# Tuning a nanobody against a Micromonospora STAS domain

The target is a STAS domain-containing protein from Micromonospora.

Target sequence: MSAQLLVIEVDRHDAGRAELRLTGDLDFDSSPELIDVVAALRRDGYQQFVIDLSGVGLCDSSGLSALVVAYRGGSAPLRLTGVNPTLRQLLDRTGLAELLKLPLAAGDDVQAAG

Starting nanobody, numbered sequentially along the chain: EVQLVESGGGLVQAGGSLRLSCAASGRTLSNFLVGWFRQAPGKERTFVARIFWDDGDTYYADSVKGRFTISRDNAKNTVYLQMNSLKPEDTAIYYCAALNLDYGDPSFDYWGQGTQVTVSS

Predicted starting complex, target first:
Amino acid sequence: MSAQLLVIEVDRHDAGRAELRLTGDLDFDSSPELIDVVAALRRDGYQQFVIDLSGVGLCDSSGLSALVVAYRGGSAPLRLTGVNPTLRQLLDRTGLAELLKLPLAAGDDVQAAG
Amino acid sequence: EVQLVESGGGLVQAGGSLRLSCAASGRTLSNFLVGWFRQAPGKERTFVARIFWDDGDTYYADSVKGRFTISRDNAKNTVYLQMNSLKPEDTAIYYCAALNLDYGDPSFDYWGQGTQVTVSS
């Protein structure tokens, strides 16, 4: 399949936090790169990740599998932002819509400063 | 290739129980996420429960939590949905689905044909 190249931009922050910004397609050809980047960051001591998917065009089942593997691979929650309608439908089909409910702010599980 | 076949549906009185089975063939489910979904007449398909095969971790929709239990039998390559305290609102076609979590494998997701569950008042 001809697809947009995936670009993964990594912003490293204090306290073991990293932000990954994905641009392009998350598919069979590109999914191993995401897994490798997350695994490398974990080896370097990063435990908390935010993956911004707002720049992702196509995400197929291989891309979903990569997100699930990334989600499960650490001791701390991985957060997803910028989830488009196509990816949301894929998450609904697999029963993984709980990834979209990860806390960001407000309430007990989303309020950062209490 | 994975083929999923649901069974165990039928007609049951409210308050009763049913056990659905999802038998997989073609390959083992050892690297899969397996789930149950349902579609009531005229409604969208909705999530019921899912299980990660490797560690047995489960998650349930709020509407079924406490009444339904998802489980697996490794030897039979089968996922179950035990449905207790059934309500008329549980009436639906129940589907089993599996997502391959081996990201280097080109096999993606699989769905069964569905089994009808009808809960009478």

All structures and outcomes here are computed predictions about the interface, not measurements.

## Round 1: Asp54→Leu

At first pass, Asp54→Leu is predicted to hurt binding. In the binder's CDR2 loop, Asp54 forms a salt bridge with target Arg72. Leucine cannot pair with that charge, which may be why the variant has no reliable pose. The starting design remains the incumbent.

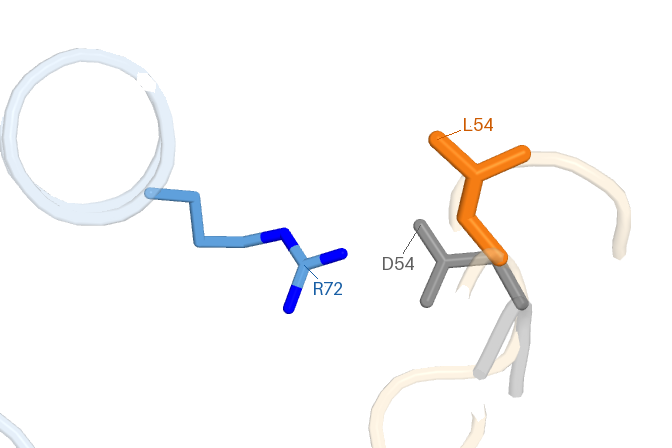
Asp54→Leu beside target Arg72, with the old side chain gray, the new one orange and target residues blue. In every panel, a dashed line is a polar contact in that particular model; the text goes by what most predictions agree on, which may be fewer bonds.

## Round 2: Pro106→Ile

The Pro106→Ile variant is predicted to engage the target far less strongly than the incumbent. Pro106, in CDR3, rests against target Phe28, whereas the isoleucine variant cannot be placed with confidence. Proline's ring may hold the loop in a useful shape, and it stays.

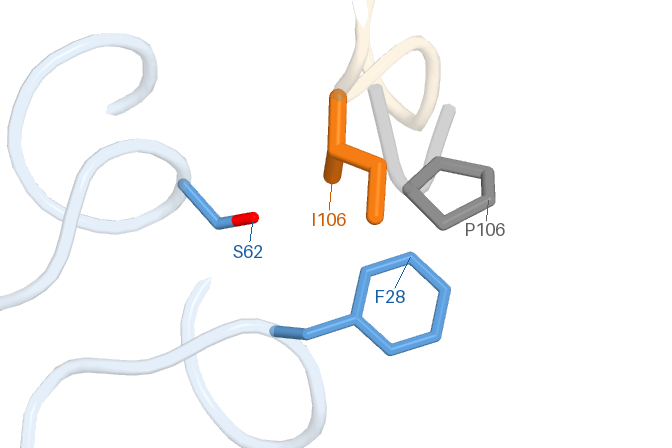
Pro106→Ile with target Phe28 and Ser62.

## Round 3: Arg50→Lys + Asp55→Leu + Leu99→Ile

The computed verdict on Arg50→Lys + Asp55→Leu + Leu99→Ile is a large setback. In the incumbent, CDR2's Arg50 and Asp55 form salt bridges with target Glu98 and Arg72 respectively, while CDR3's Leu99 touches target Leu64. No convincing complex emerges, and the trio is dropped with no single culprit identified.

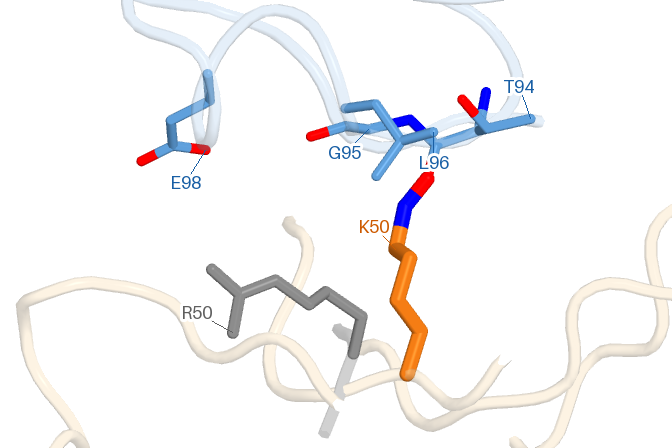
Arg50→Lys with target Thr94, Gly95, Leu96 and Glu98.

## Round 4: Arg50→Tyr + Asn100→Gly + Asp109→Trp

With Arg50→Tyr + Asn100→Gly + Asp109→Trp, affinity is expected to increase. Binder position 50 trades its salt bridge with target Glu98 for a hydrogen bond to the target's Thr94 backbone and packing against its Gly95, Leu96 and Leu99. Tyrosine plausibly suits this patch, offering a ring for the leucines and a hydroxyl for the backbone.

In CDR3, Gly100 keeps the backbone hydrogen bond to target Ser65, while position 109 swaps a salt bridge with target Arg93 for packing on Thr94. Elsewhere, binder Leu33 and Phe52 reach target Leu99, and binder Asp57 replaces Asp54 as a partner of target Arg72. The credit cannot be divided, and all three mutations enter the new incumbent.

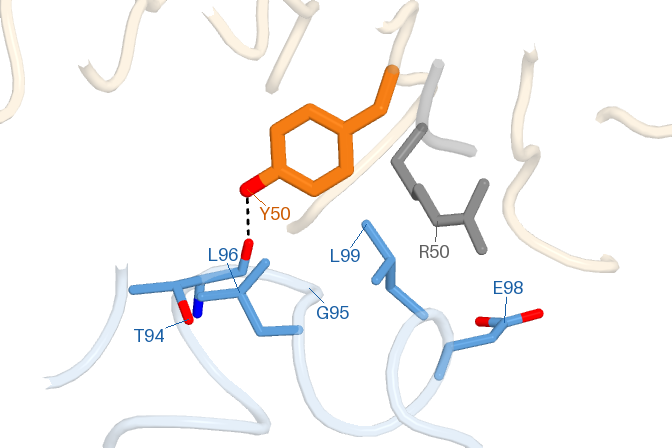
Arg50→Tyr with target Thr94, Gly95, Leu96, Glu98 and Leu99.

## Round 5: Tyr50→Phe + Asp55→Gly + Phe108→Trp

Modelling Tyr50→Phe + Asp55→Gly + Phe108→Trp suggests much poorer binding. The set removes the hydroxyl facing target Thr94 and a charge facing target Arg72, and enlarges a CDR3 residue that only grazes target Ser61. Any of these could account for the uncertain pose, and none is kept.

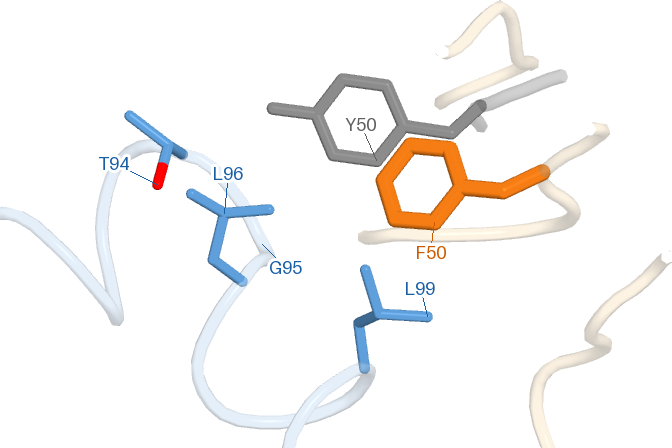
Tyr50→Phe with target Thr94, Gly95, Leu96 and Leu99.

## Round 6: Tyr50→Arg + Gly100→Ser + Ser107→Ala

With Tyr50→Arg + Gly100→Ser + Ser107→Ala in place, the binder is predicted to fall far short of the incumbent. Tyr50's ring disappears, and two CDR3 residues that hydrogen-bond through their backbones change: Gly100, facing target Ser65, and Ser107, facing target Ser61 and Ser62. Without a trustworthy pose the new contacts are unknown. The incumbent stands.

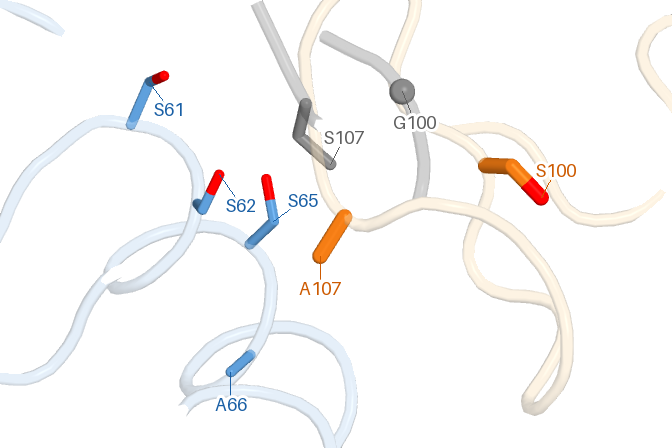
Ser107→Ala and Gly100→Ser with target Ser61, Ser62, Ser65 and Ala66.

## Round 7: Phe52→Tyr + Leu99→Tyr + Ser107→Arg

A quick look at Phe52→Tyr + Leu99→Tyr + Ser107→Arg shows a steep drop in predicted binding. Binder Phe52 lies against target Val68, Arg72 and Leu99, binder Leu99 against target Ser65, and binder Ser107 against target Ser62. Every replacement is larger, so crowding may explain why no clear binding mode appears. All three are discarded.

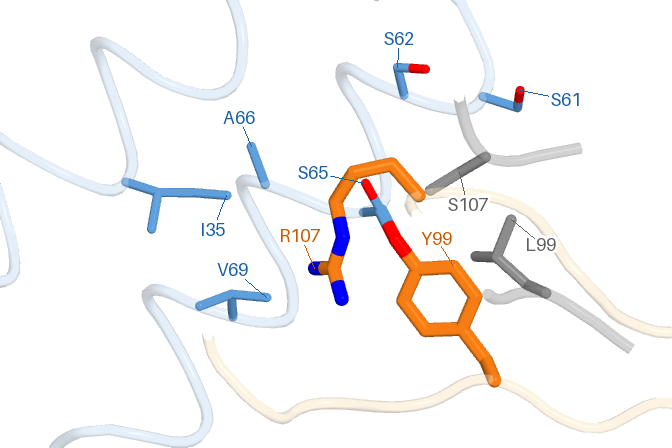
Ser107→Arg and Leu99→Tyr with target residues including Ser61, Ser62 and Ser65.

## Round 8: Ser107→Ala

The Ser107→Ala variant is predicted to engage the target more strongly than the incumbent, and replaces it. Alanine retains the packing and backbone hydrogen bond with target Ser62, though the bond to target Ser61 goes. The contacts do not explain the gain, but perhaps serine's hydroxyl was costly to bury. A helpful mutation was evidently hidden in round 6's losing set.

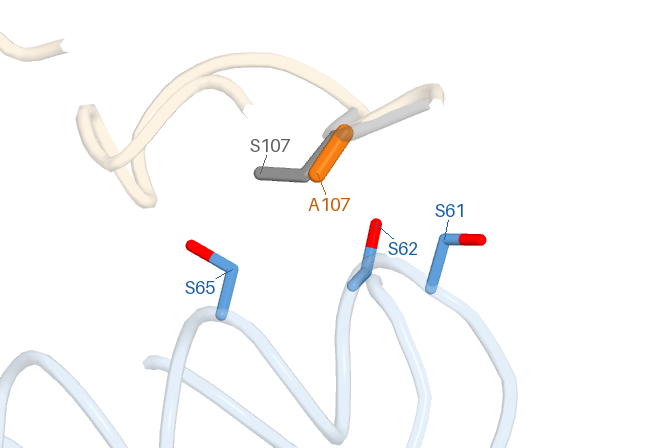
Ser107→Ala with target Ser61, Ser62 and Ser65.

## Round 9: Tyr50→Arg

In summary, Tyr50→Arg is a predicted setback. Arginine still touches target Leu99 but loses tyrosine's contacts with target Thr94, Gly95 and Leu96, and its original salt bridge does not return. Among other shifts, binder Asp57 loses its bridge to target Arg72. Tyr50 stays, and this isolated reversal supports its contribution in round 4.

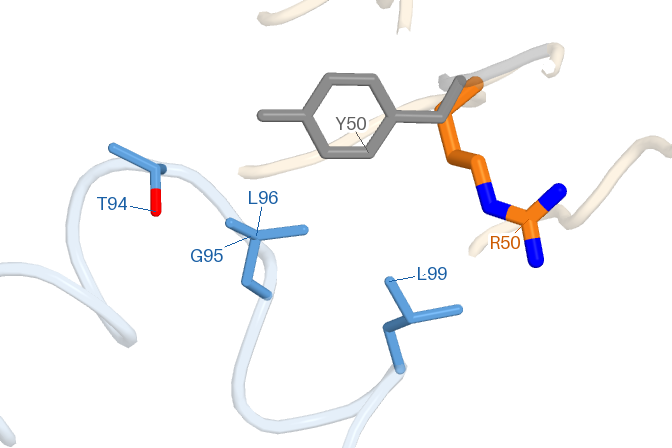
Tyr50→Arg with target Thr94, Gly95, Leu96 and Leu99.

## Round 10: Asp57→Leu

After Asp57→Leu, affinity is expected to decrease sharply. CDR2's Asp57 pairs with target Arg72, and substituting uncharged leucine leaves the complex poorly defined. The salt bridge probably matters, and Asp57 is retained.

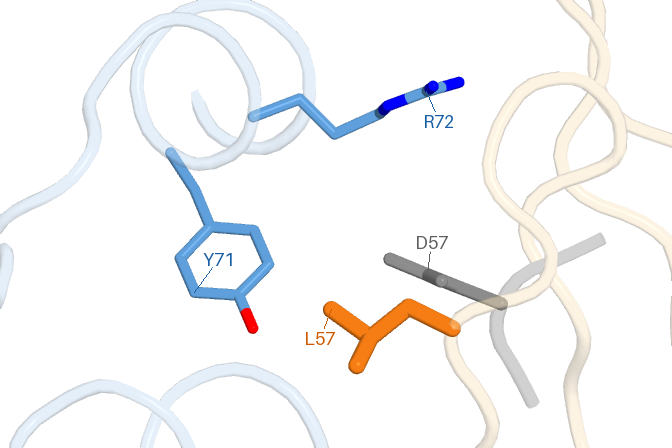
Asp57→Leu with target Tyr71 and Arg72.

## Round 11: Tyr50→Asp

Modelling Tyr50→Asp points to far poorer binding, with no dependable pose. Aspartate is probably too short to reproduce tyrosine's bond to target Thr94, and it brings a charge toward target Leu96 and Leu99. Tyrosine stays, having now outperformed charges of both signs.

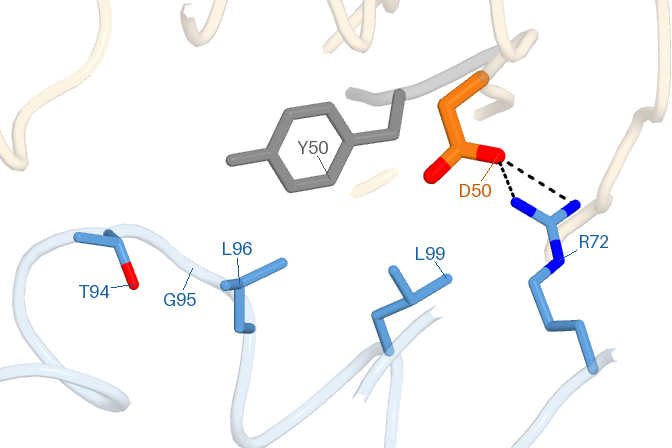
Tyr50→Asp with target Arg72, Thr94, Gly95, Leu96 and Leu99.

## Round 12: Asp55→Trp

With Asp55→Trp in place, the binder is predicted to trail the incumbent badly. A bulky neutral ring replaces the other acid paired with target Arg72, and the docking becomes uncertain. Lost charge, added bulk or both could be responsible. Asp55 remains.

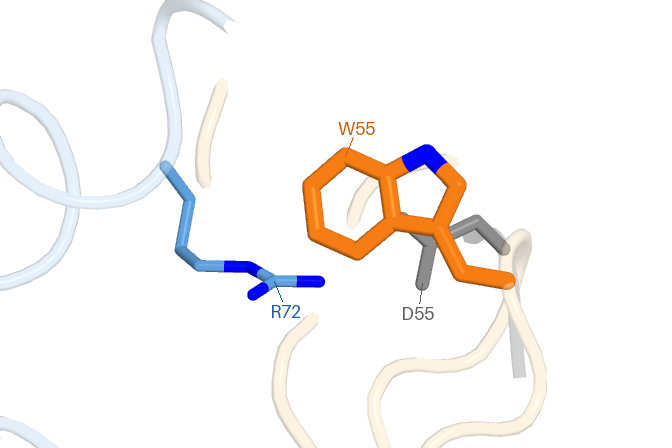
Asp55→Trp with target Arg72.

## Round 13: Pro106→Trp

The quick read on Pro106→Trp is that it greatly hurts predicted binding. Tryptophan leaves target Phe28 and spreads over the target's Ser31, Pro32, Ile35, Ser62, Ser65 and Ala66. Meanwhile, binder Ala107 loses both its hydrogen bond and its packing with target Ser62. As in round 2, proline stays, and the loop shape it supports may be worth more than a wider footprint.

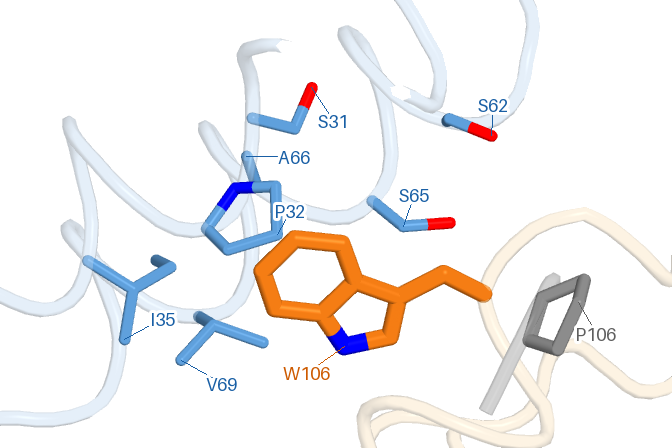
Pro106→Trp, with the old binder laid onto the new pose, near target residues including Pro32, Ile35 and Ser62.

## Round 14: Asp105→Glu

The Asp105→Glu variant is predicted to hold the target more strongly than the incumbent. Both acids merely brush target Phe28 and Ser62 from CDR3, so the contacts offer no explanation. Glu105 is carried forward.

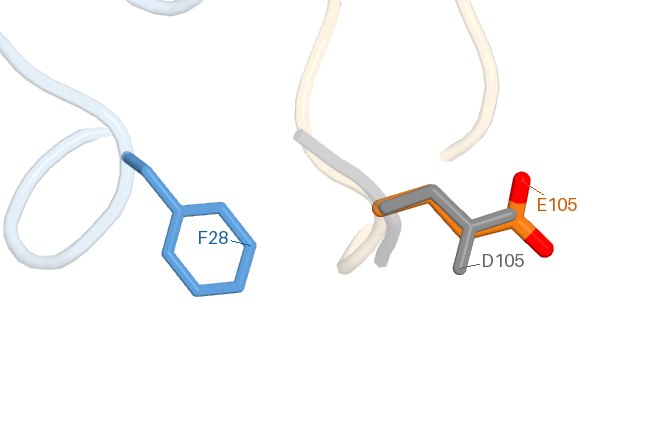
Asp105→Glu with target Phe28.

## Round 15: Tyr59→Phe + Leu99→Phe + Glu105→Asp

Tyr59→Phe + Leu99→Phe + Glu105→Asp adds up to a large predicted setback. In CDR2, Phe59 keeps the contact with target Leu99. Binder position 99 extends from target Ser65 to Ser61 and Leu64 as well, while Asp105 only skims target Phe28.

Nearby, binder Leu101 loses target Ser65 and Val69, and binder Tyr103 stops packing against target Asp36. The larger Phe99 may displace CDR3, but it is not tested alone, and the set also undoes round 14. The incumbent holds.

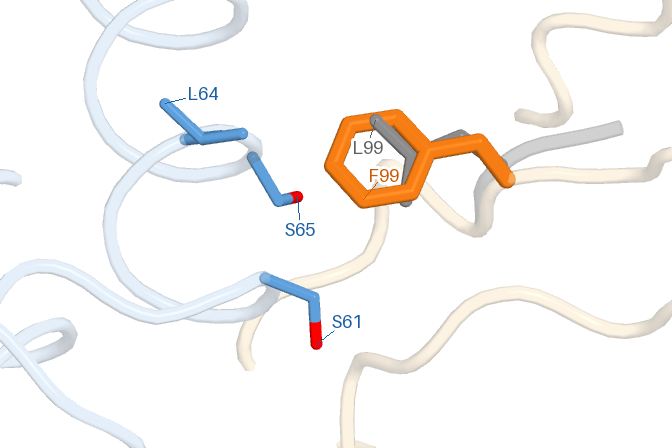
Binder Leu99→Phe with target Ser61, Leu64 and Ser65.

## Round 16: Leu101→Ala

Given Leu101→Ala, affinity is expected to fall steeply. CDR3's Leu101 covers Ser65, Val68 and Val69 on a target helix. Alanine's methyl group is probably too small to reach those hydrophobic valines, and the model settles on no clear pose. Leucine stays.

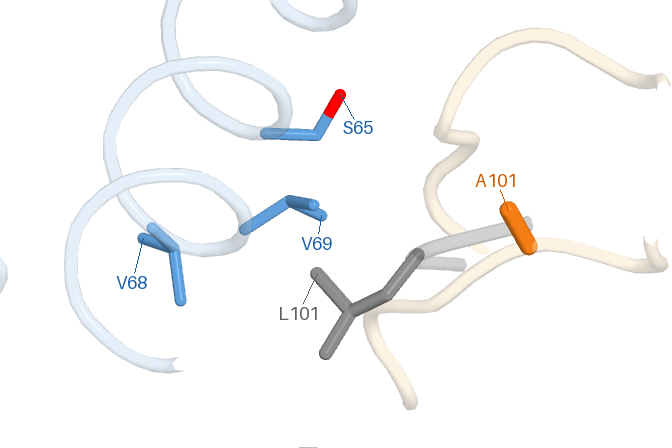
Leu101→Ala with target Ser65, Val68 and Val69.

## Round 17: Asp55→Gly + Tyr59→Asn + Glu105→Trp

Modelling Asp55→Gly + Tyr59→Asn + Glu105→Trp indicates much weaker binding. Gly55 hardly reaches target Arg72, Asn59 still meets target Leu99, and Trp105 finds no lasting contact. Binder Asp57 also loses its salt bridge, so neither acid's bridge to target Arg72 survives. That plausibly contributes, as does the packing lost from binder Leu33 to target Leu99 and from binder Tyr103 to target Asp36. The set is dropped.

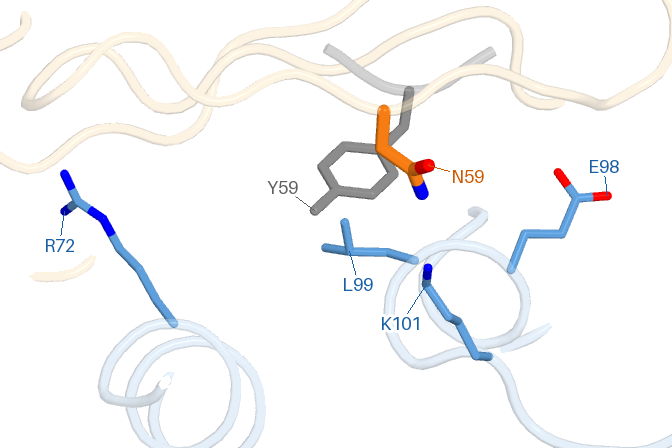
Tyr59→Asn with target Arg72, Glu98, Leu99 and Lys101.

## What this target wants

The best design is the incumbent from round 14, carrying Arg50→Tyr + Asn100→Gly + Asp105→Glu + Ser107→Ala + Asp109→Trp. It is predicted to bind far better than the starting nanobody, with a confidently modelled interface.

Final sequence: EVQLVESGGGLVQAGGSLRLSCAASGRTLSNFLVGWFRQAPGKERTFVAYIFWDDGDTYYADSVKGRFTISRDNAKNTVYLQMNSLKPEDTAIYYCAALGLDYGEPAFWYWGQGTQVTVSS

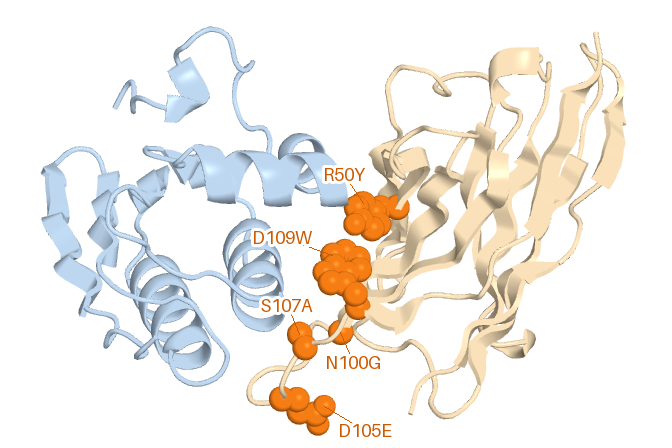
The final complex, with the target pale blue, the binder pale orange and side chains that differ from the start as orange spheres.

Against the target's Thr94, Gly95, Leu96 and Leu99, the predictions favor aromatic and hydrophobic side chains. Binder Tyr50 supplies both packing and a hydrogen bond there, joined by Leu33, Phe37, Phe47, Phe52, Tyr59 and Trp109. At target Arg72, they favor acidic partners at binder positions 55 and 57.

In CDR3, the favored arrangement puts Leu101 on target Val68 and Val69, and Pro106 on target Phe28. Small residues at binder positions 100 and 107 make backbone hydrogen bonds to target Ser65 and Ser62, while Tyr103, never mutated, covers target Pro32, Ile35 and Asp36. Glutamate is preferred to aspartate at binder position 105, for reasons that remain unclear.

The predictions argue against charging binder position 50, removing the acids facing target Arg72, shrinking Leu101 or replacing Pro106 with a bulkier residue. They also suggest caution with added bulk at binder positions 99 and 107, though that was tried only in combinations.